Shaping a nanobody interface against a Kingella S24 family peptidase

The starting design is a nanobody that sits against an S24 family peptidase from Kingella, with its CDR3 loop reaching into a largely hydrophobic patch and CDR1 and CDR2 resting on the more polar surface nearby. All structures here are predictions, and every statement about binding is computed from their interfaces, not measured.

Target sequence: MDIDDFVFIPYYNVSLSAGYGSWVDNEHPTHALAFRLDWLQMFVSSQIEHLSVVKVSGDSMTGVLENNDTILVDHTQTEPRDSIYAIRLGNDVFVKRIQRLTNTRLQIISANTNYPPFEIDLNSTDTDFTVIGKVVWLGRLL

Starting nanobody sequence: QVQLQESGGGLVQAGGSLRLSCAASGSDLPFISMGWYRQAPGKQREFVAISTSGRNRYAGSVKGRFTISRDNAKNTVYLQMNSLEPEDTAVYYCNVILKFDEYWGQGTQVTVSA

Folding the sequences together gives this model.
Amino acid sequence: MDIDDFVFIPYYNVSLSAGYGSWVDNEHPTHALAFRLDWLQMFVSSQIEHLSVVKVSGDSMTGVLENNDTILVDHTQTEPRDSIYAIRLGNDVFVKRIQRLTNTRLQIISANTNYPPFEIDLNSTDTDFTVIGKVVWLGRLL
Amino acid sequence: QVQLQESGGGLVQAGGSLRLSCAASGSDLPFISMGWYRQAPGKQREFVAISTSGRNRYAGSVKGRFTISRDNAKNTVYLQMNSLEPEDTAVYYCNVILKFDEYWGQGTQVTVSA
């Protein structure tokens, strides 16, 4: 097995409380996960350059995603459907389940029932909401 | 790294129009979103408009008057501002998202005189 059969997907440093962005580059991955290229393309995504490895932070998805779980996010899948997504609300990034209620109304759902669901109306003018990508893989240390 | 160049700001009389542009460079990959925020003196930066995945969304105060558009081939987002009011006076900032990274422009001043 040759190391050239693998692709390395870097960890992105995502801070849910610090938000994103600056006028300067402030994100440098410190390590990566290696996946077999053919496996990743067959089962996860043919567009591997659009994948990110991210660590789950917080407890809002407890029961489905645990704090410190590792996930792959596919940034080509940003149209909200019935699945789990990384999303941005204002300055914060979250991982939530989205249920599509209508073409323009979404229910945003936490697996932890201590966090009540809420709706996003895509026609609404009040919400700074962006789908960052779809969660497509989970790795968990036990 | 990602660099943003805003242009198109200026002084205009109430009822007038301006078109802002923001060209993004430094990425071979398409941006998830490109959008506009604004900040008036002494106020918090507020959302104006955003373009994602073929959807455009607007703040209530600008809906119907402003139109966002983007040219993915040029990595450029535009804001057409019509029926400008003095309350639209602010520094307008371009915002783009690439994967989990958020980038902001330097801002362009828009001043709407009565």
């Amino acid at each position: 097995m040759d190391i050239d059969d693998f692709v390395f997907i870097p960890y992105y440093n995502v801070s849910l409380s610090a938000g994103y962005g600056s006028w300067v580059d402030n994100e440098h991955p410190t390590h990566a996960l290696a996946f077999r290229l053919d496996w990743l393309q067959m089962f996860v995504s043919s567009q591997i350059e659009h994948l990110s490895v991210v660590k789950v932070s917080g407890d809002s998805m407890t029961g489905v995603l645990e704090n410190n779980d590792t996930i792959l996010v596919d940034h080509t899948q940003t149209e909200p459907r019935d699945s789990i997504y990384a999303i941005r609300l204002g300055n914060d990034v979250f991982v939530k389940r989205i249920q599509r209620l209508t073409n323009t109304r979404l229910q945003i759902i936490s697996a932890n029932t201590n966090y009540p669901p809420f709706e996003i109306d895509l026609n609404s003018t009040d919400t700074d909401f962006t789908v960052i990508g779809k969660v497509v893989w989970l790795g968990r240390l036990l | 790294q990602v660099q943003l160049q805003e242009s198109g700001g200026g002084l205009v009389q109430a009822g007038g129009s301006l078109r802002l542009s923001c060209a993004a460079s430094g990425s071979d990959l398409p941006f998830i979103s490109m959008g506009w925020y604004r900040q008036a003196p002494g106020k918090q930066r507020e959302f104006v408009a955003i373009s994602t995945s073929g959807r455009n969304r607007y703040a209530g105060s600008v809906k119907g008057r402003f139109t966002i558009s983007r040219d993915n081939a040029k990595n450029t987002v535009y804001l057409q501002m019509n029926s400008l009011e003095p309350e639209d006076t602010a520094v307008y900032y371009c915002n783009v998202i690439l994967k989990f990274d958020e980038y902001w422009g330097q801002g362009t001043q828009v001043t709407v005189s009565a």

Residues are numbered sequentially along each chain, not by an antibody scheme. At the center of the interface, binder F100 nestles among target Y12, V14, S52, V54, V73, H75, A86, V93 and I132. Binder K99, L29, P30 and I32 cover the neighboring rim around target E49, H50 and H75. In CDR2, S53, R55 and R57 make polar contacts, while framework Y37 hydrogen-bonds to target D128.

Step 1 makes the binder replacements P30→R + K99→G, and predicted affinity decreases sharply. In the starting design, P30 rests against target H50, while K99 lies along target Y12, H50 and H75 and hydrogen-bonds to the backbone of E49. The variant cannot be placed reliably, so its contacts are unknown. Losing a proline and gaining a glycine could loosen both loops, besides removing the lysine's contacts.

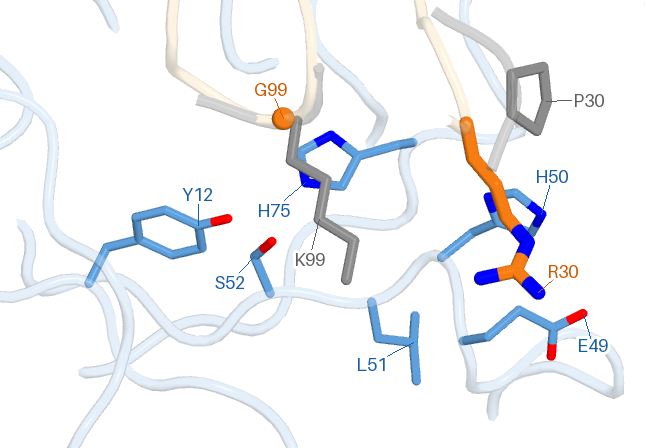
Binder K99→G + P30→R near target Y12, E49, H50 and H75, with old side chains in gray, new ones in orange and target residues in blue. Only one of the repeated predictions is pictured each time, with dashes for its possible hydrogen bonds; some don't hold up in repeat predictions, and the text doesn't count them.

Step 2, I32→H + K99→F, is expected to hurt relative to the starting design. Binder I32 normally meets target H75 and I132, and histidine makes that position more polar. Phenylalanine offers nonpolar surface but cannot reproduce the lysine's hydrogen bond. Either change might contribute, though no dependable pose emerges to separate them.

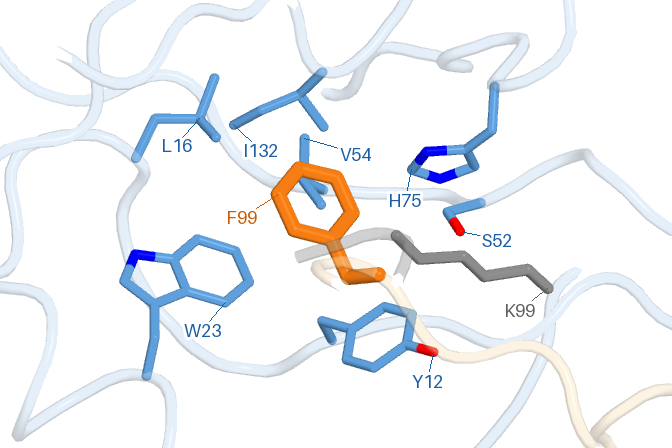
Binder K99→F, with target Y12, W23, V54, H75 and I132.

In step 3, I97→E + K99→W is strongly disfavored by the calculation. Binder I97 only grazes target R88, T130 and I132. A glutamate near that arginine looks plausible, but the variant's placement is too uncertain to support a salt bridge. The cost may come from partly burying a charge, or from fitting a rigid indole where a flexible lysine lay.

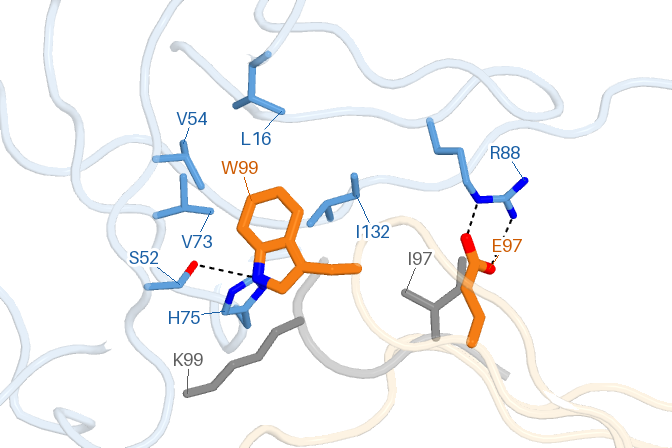
Binder K99→W + I97→E, with target V54, H75, R88 and I132.

Step 4 combines K99→G + F100→E and is predicted to destabilize the complex greatly. It removes both the lysine on the rim and the ring in the hydrophobic pocket, leaving no clear binding mode. A carboxylate is costly to take out of water, and the target's valines, alanine and isoleucine would probably offer little in return.

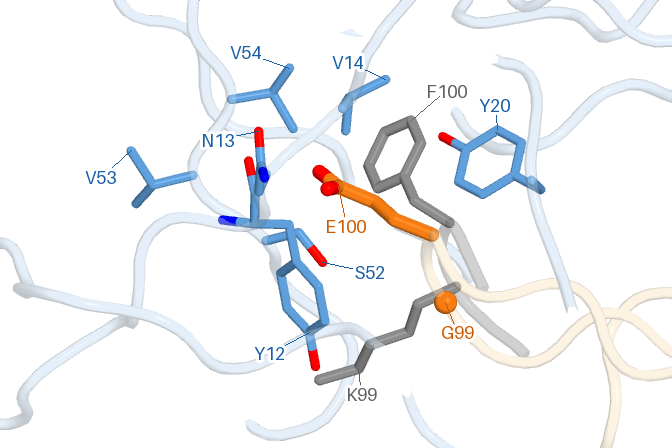
Binder F100→E + K99→G, laid onto the earlier design's pose near target Y12, V14, S52 and V54.

With L29→N + K99→H in step 5, predicted affinity decreases. Binder L29 and K99 both originally touch target E49 and H50. The new contacts cannot be assigned with confidence, but asparagine is less hydrophobic than leucine and histidine has less reach than lysine, so the pair may cover this rim less well.

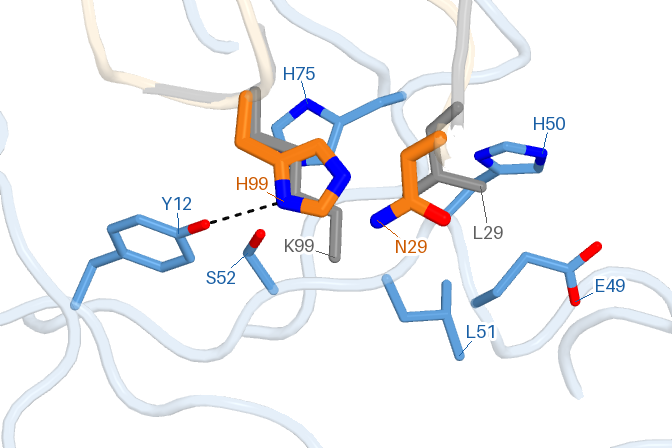
Binder K99→H + L29→N, with target Y12, E49, H50 and H75.

Step 6 introduces K99→Y + F100→T + D101→I, which is expected to hurt substantially. Binder D101 starts close to target E27, so removing its charge could ease a repulsion. However, threonine is much smaller than the ring it replaces, and the lysine is gone too. The pose is unreliable, and any benefit at position 101 is hidden in the combined result.

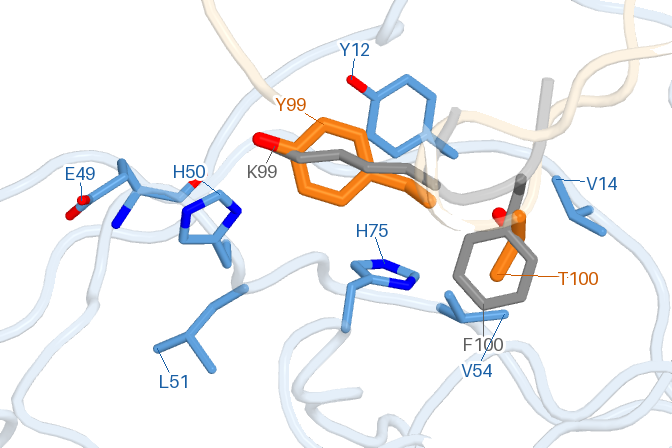
Binder F100→T + K99→Y, with target Y12, V14, H50, V54 and H75.

Step 7, N95→K + F100→D, brings a large decrease in predicted affinity. Binder N95 has no consistent target contact at this stage, whereas F100 is surrounded by target side chains. A short, charged aspartate in that nonpolar space is the likelier cause, although the variant has no trustworthy pose and the new lysine may also matter.

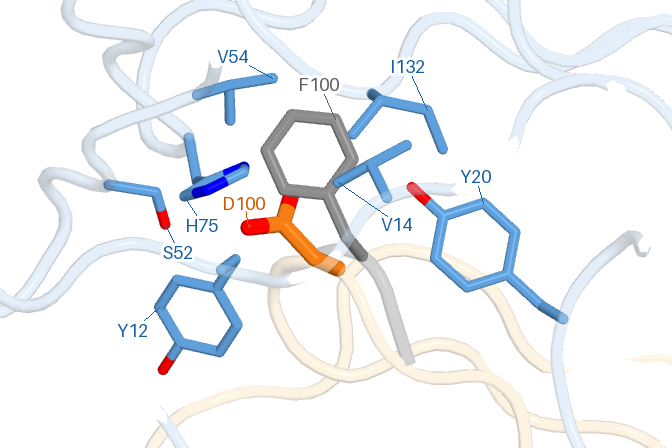
Binder F100→D, laid onto the earlier design's pose among target Y12, V14, V54, H75 and I132.

Step 8 pairs I32→N + F100→H, and the calculation strongly disfavors it. Both original side chains contact target H75 and I132, and both replacements are more polar. Histidine keeps a flat ring, yet the model finds no settled arrangement. This suggests that hydrophobic character matters at one or both positions.

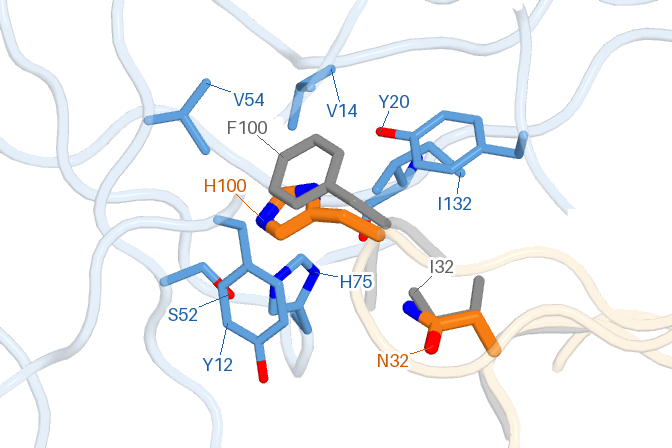
Binder F100→H + I32→N, laid onto the earlier design's pose near target Y12, V54, H75 and I132.

In step 9, S33→G + S53→Y + I97→P is predicted to destabilize the complex severely. Binder S53 originally hydrogen-bonds to target T78, while S33 and I97 make only glancing contacts around target T130. Tyrosine may be too large for the serine's place, and glycine and proline may disturb the backbone supporting the loops. With the pose unresolved, these remain possibilities.

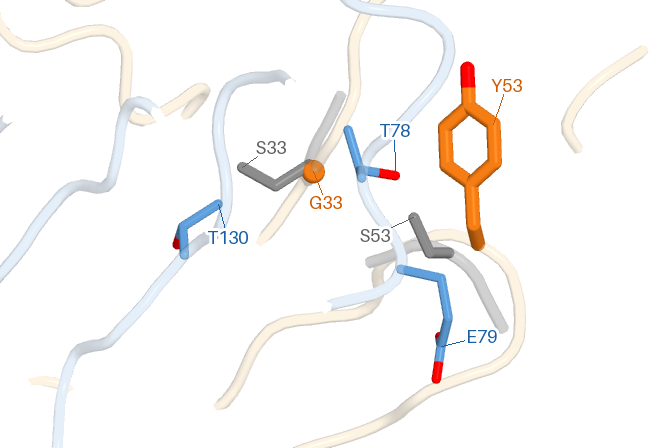
Binder S53→Y + S33→G, laid onto the earlier design's pose beside target T78, E79 and T130.

Step 10 makes P30→V + R57→K + F100→V, and predicted affinity decreases steeply. Binder R57 hydrogen-bonds to the backbone of target T127 and F129, an arrangement lysine may not reproduce. Valine is hydrophobic but would fill less of the pocket than F100, and the contact of P30 with target H50 is also at risk. The variant cannot be positioned with confidence, and the starting design remains the best design so far.

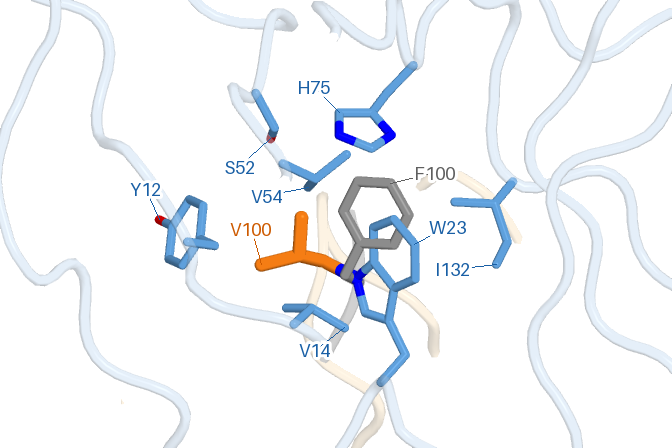
Binder F100→V, with target Y12, V14, V54, H75 and I132.

Step 11 introduces G54→E + R55→S + D101→L, which is expected to help. Where glycine made no lasting contact, binder E54 lies against target T78, E79 and P80 and hydrogen-bonds to the backbone of E79. Binder S55 gives up the arginine's salt bridge to target E79 and its contacts with N103 and L122, but also removes a positive charge from beside target R100.

In CDR3, L101 exchanges the aspartate's like-charge approach to target E27 for contact with Y12, V24 and E27. Elsewhere, binder Y37 gains a hydrogen bond to target R88, and binder F47 meets target D128. Reduced repulsion and added packing plausibly explain the gain, though no single replacement can be credited. All three are carried forward.

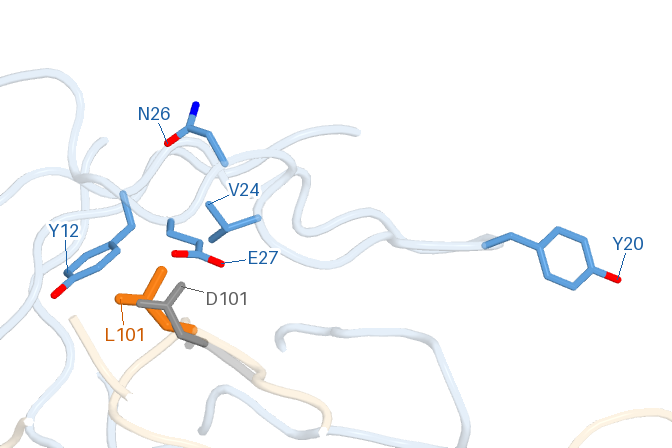
Binder D101→L, with target Y12, V24, N26 and E27.

Step 12 adds A59→P + F100→S to this new design, and predicted affinity decreases. Proline, like the alanine before it, only brushes the target loop around T125. Binder S100 hydrogen-bonds to target S52 and H75 but leaves the ring's hydrophobic partners behind, and binder K99 loses contact with target Y12 and H50. The new hydrogen bonds apparently do not repay the lost packing, and neither replacement is kept.

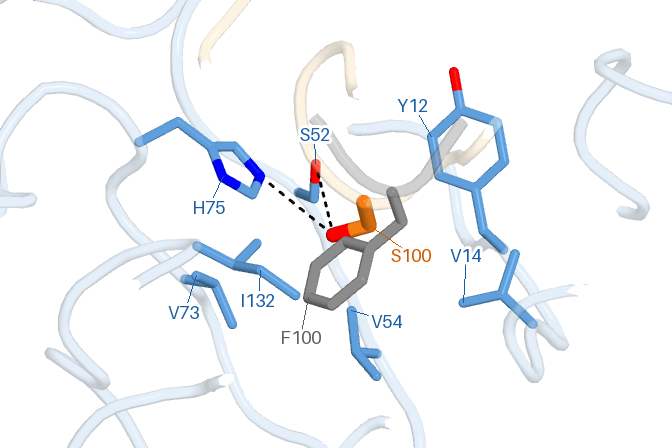
Binder F100→S, with target Y12, S52, V54, H75 and I132.

Step 13, R57→S + I97→L, is favored by the calculation. Binder S57 gives up the arginine's hydrogen bonds to the backbone of target T127 and F129 and only skims L122 and T125. Binder L97 keeps the isoleucine's contact with target W23 but not that with R88. These contacts, mostly losses, do not explain the improvement. Both replacements join the best design so far.

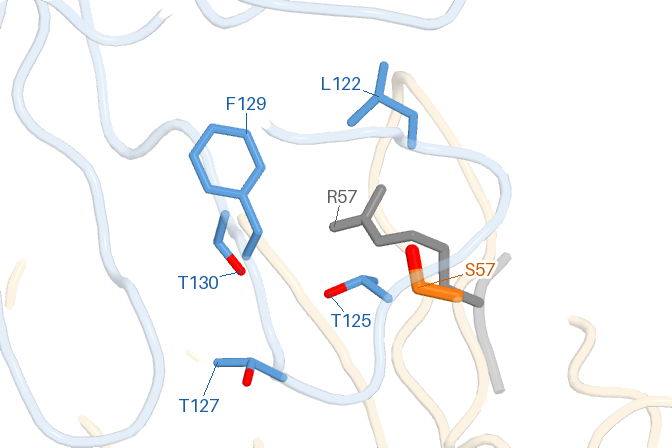
Binder R57→S, with target L122, T125, T127 and F129.

In step 14, I32→W + E102→S is predicted to stabilize the complex. Binder I32 by now touches only target H75, whereas W32 lies against both H75 and I132 and hydrogen-bonds to their backbone. Tryptophan may suit this rim because it combines a broad nonpolar face with a hydrogen-bond donor. Binder S102 loses the glutamate's salt bridge to target R88, and its separate effect is unknown.

The surrounding contacts shift as well. Binder S33 and T52 settle against target T130 and binder S57 bonds to the backbone of target S124, while CDR1 gives up some contact with target E49 and H50. Both replacements are carried forward.

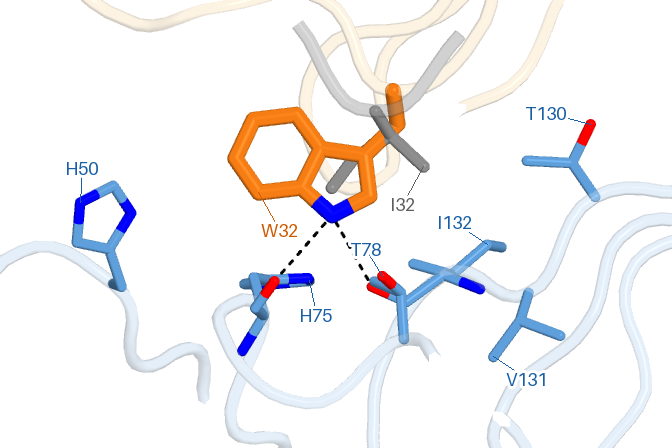
Binder I32→W, with target H75, T130, V131 and I132.

Step 15 makes S55→T + L97→I, and predicted affinity decreases sharply. Binder T55 loses the serine's faint contact with target L122, and I97 touches target R88 without reaching T130, as the leucine now does. Binder W32 also loses its hydrogen bonds, and L29 parts from target H50. Both new side chains branch next to the backbone, so a small change in shape may shift how the whole nanobody sits. Neither is retained.

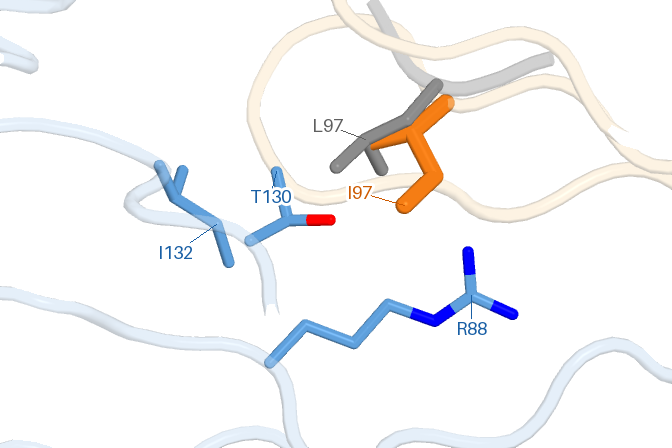
Binder L97→I, with target R88, T130 and I132.

Step 16, F100→I + Y103→Q, is expected to hurt greatly. Binder Y103 has only marginal contact with target N26 and H28, which points toward the loss of F100, although the tyrosine might also support the loop. No reliable pose is found. Isoleucine preserves hydrophobicity but probably cannot match the reach and flat shape of the ring.

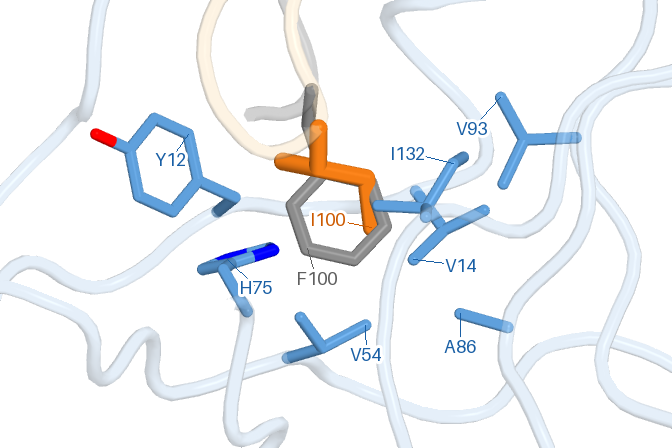
Binder F100→I, with target Y12, V54, A86, V93 and I132.

In step 17, W32→F + L97→M + F100→Y is heavily disfavored by the calculation. Phenylalanine lacks the donor that W32 presents to the target backbone, methionine changes the shape lying against target R88 and T130, and tyrosine would bring a hydroxyl into a mostly nonpolar pocket. Each replacement looks conservative, yet together they leave the binding mode uncertain.

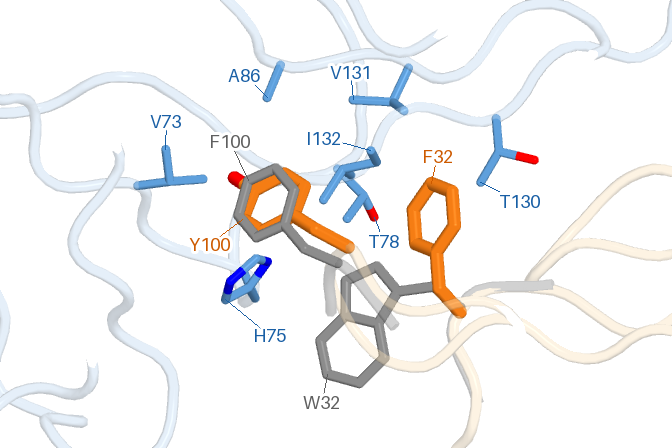
Binder F100→Y + W32→F, laid onto the earlier design's pose near target V73, H75, A86 and I132.

Step 18 pairs S57→G + A59→T and is predicted to destabilize the complex. Binder G57 loses the serine's hydrogen bonds to the backbone of target S124 and T127, while position 59 remains peripheral. Binder Y58 and G60 also lose their backbone hydrogen bonds to target D126, and binder K63 leaves target T125. The serine may help align this stretch with the target loop, though the threonine could share responsibility.

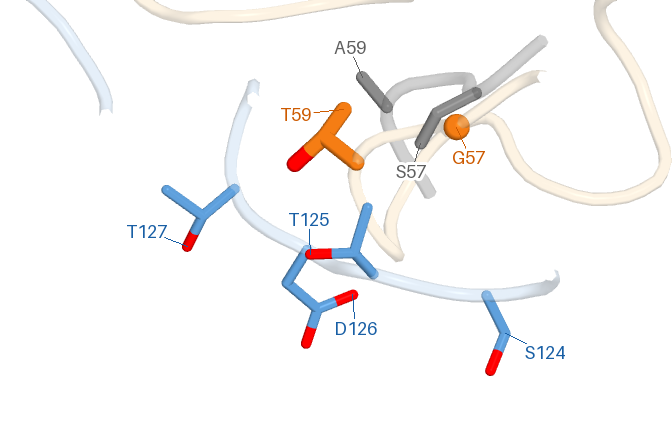
Binder S57→G + A59→T, with target S124, T125, D126 and T127.

The best design overall is the one from step 14, with predicted affinity far above that of the start. It carries I32→W + G54→E + R55→S + R57→S + I97→L + D101→L + E102→S.

Final nanobody sequence: QVQLQESGGGLVQAGGSLRLSCAASGSDLPFWSMGWYRQAPGKQREFVAISTSESNSYAGSVKGRFTISRDNAKNTVYLQMNSLEPEDTAVYYCNVLLKFLSYWGQGTQVTVSA

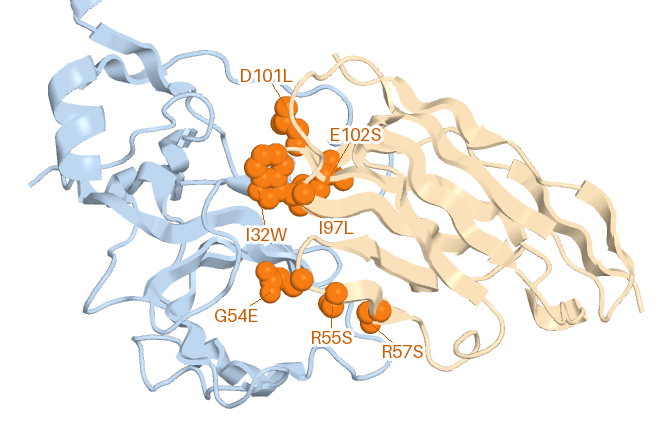
The whole final complex, with the target in pale blue, the binder in pale orange and side chains that differ from the start as orange spheres.

Against this target, the predictions favor phenylalanine at binder position 100, filling the pocket around target V54, V73 and I132, with K99 beside it reaching the backbone of target E49. Every variant that changes either is disfavored, although always alongside other replacements. Around this core they favor tryptophan at 32 for packing and backbone hydrogen bonds, leucine at 97 against target R88 and T130, and leucine at 101 against target Y12.

On the polar side, the favored design has glutamate at 54, which ends up in a salt bridge with target R100, and small serines at 55 and 57. Binder S57 and the nearby backbone engage the target loop from S124 to T127, while framework Y37 bonds to target R88 and D128. The predictions argue against smaller, polar or charged residues in the central pocket, like charges near target E27 and R100, and the assumption that chemically similar side chains are interchangeable where shape and hydrogen bonding appear to set the fit.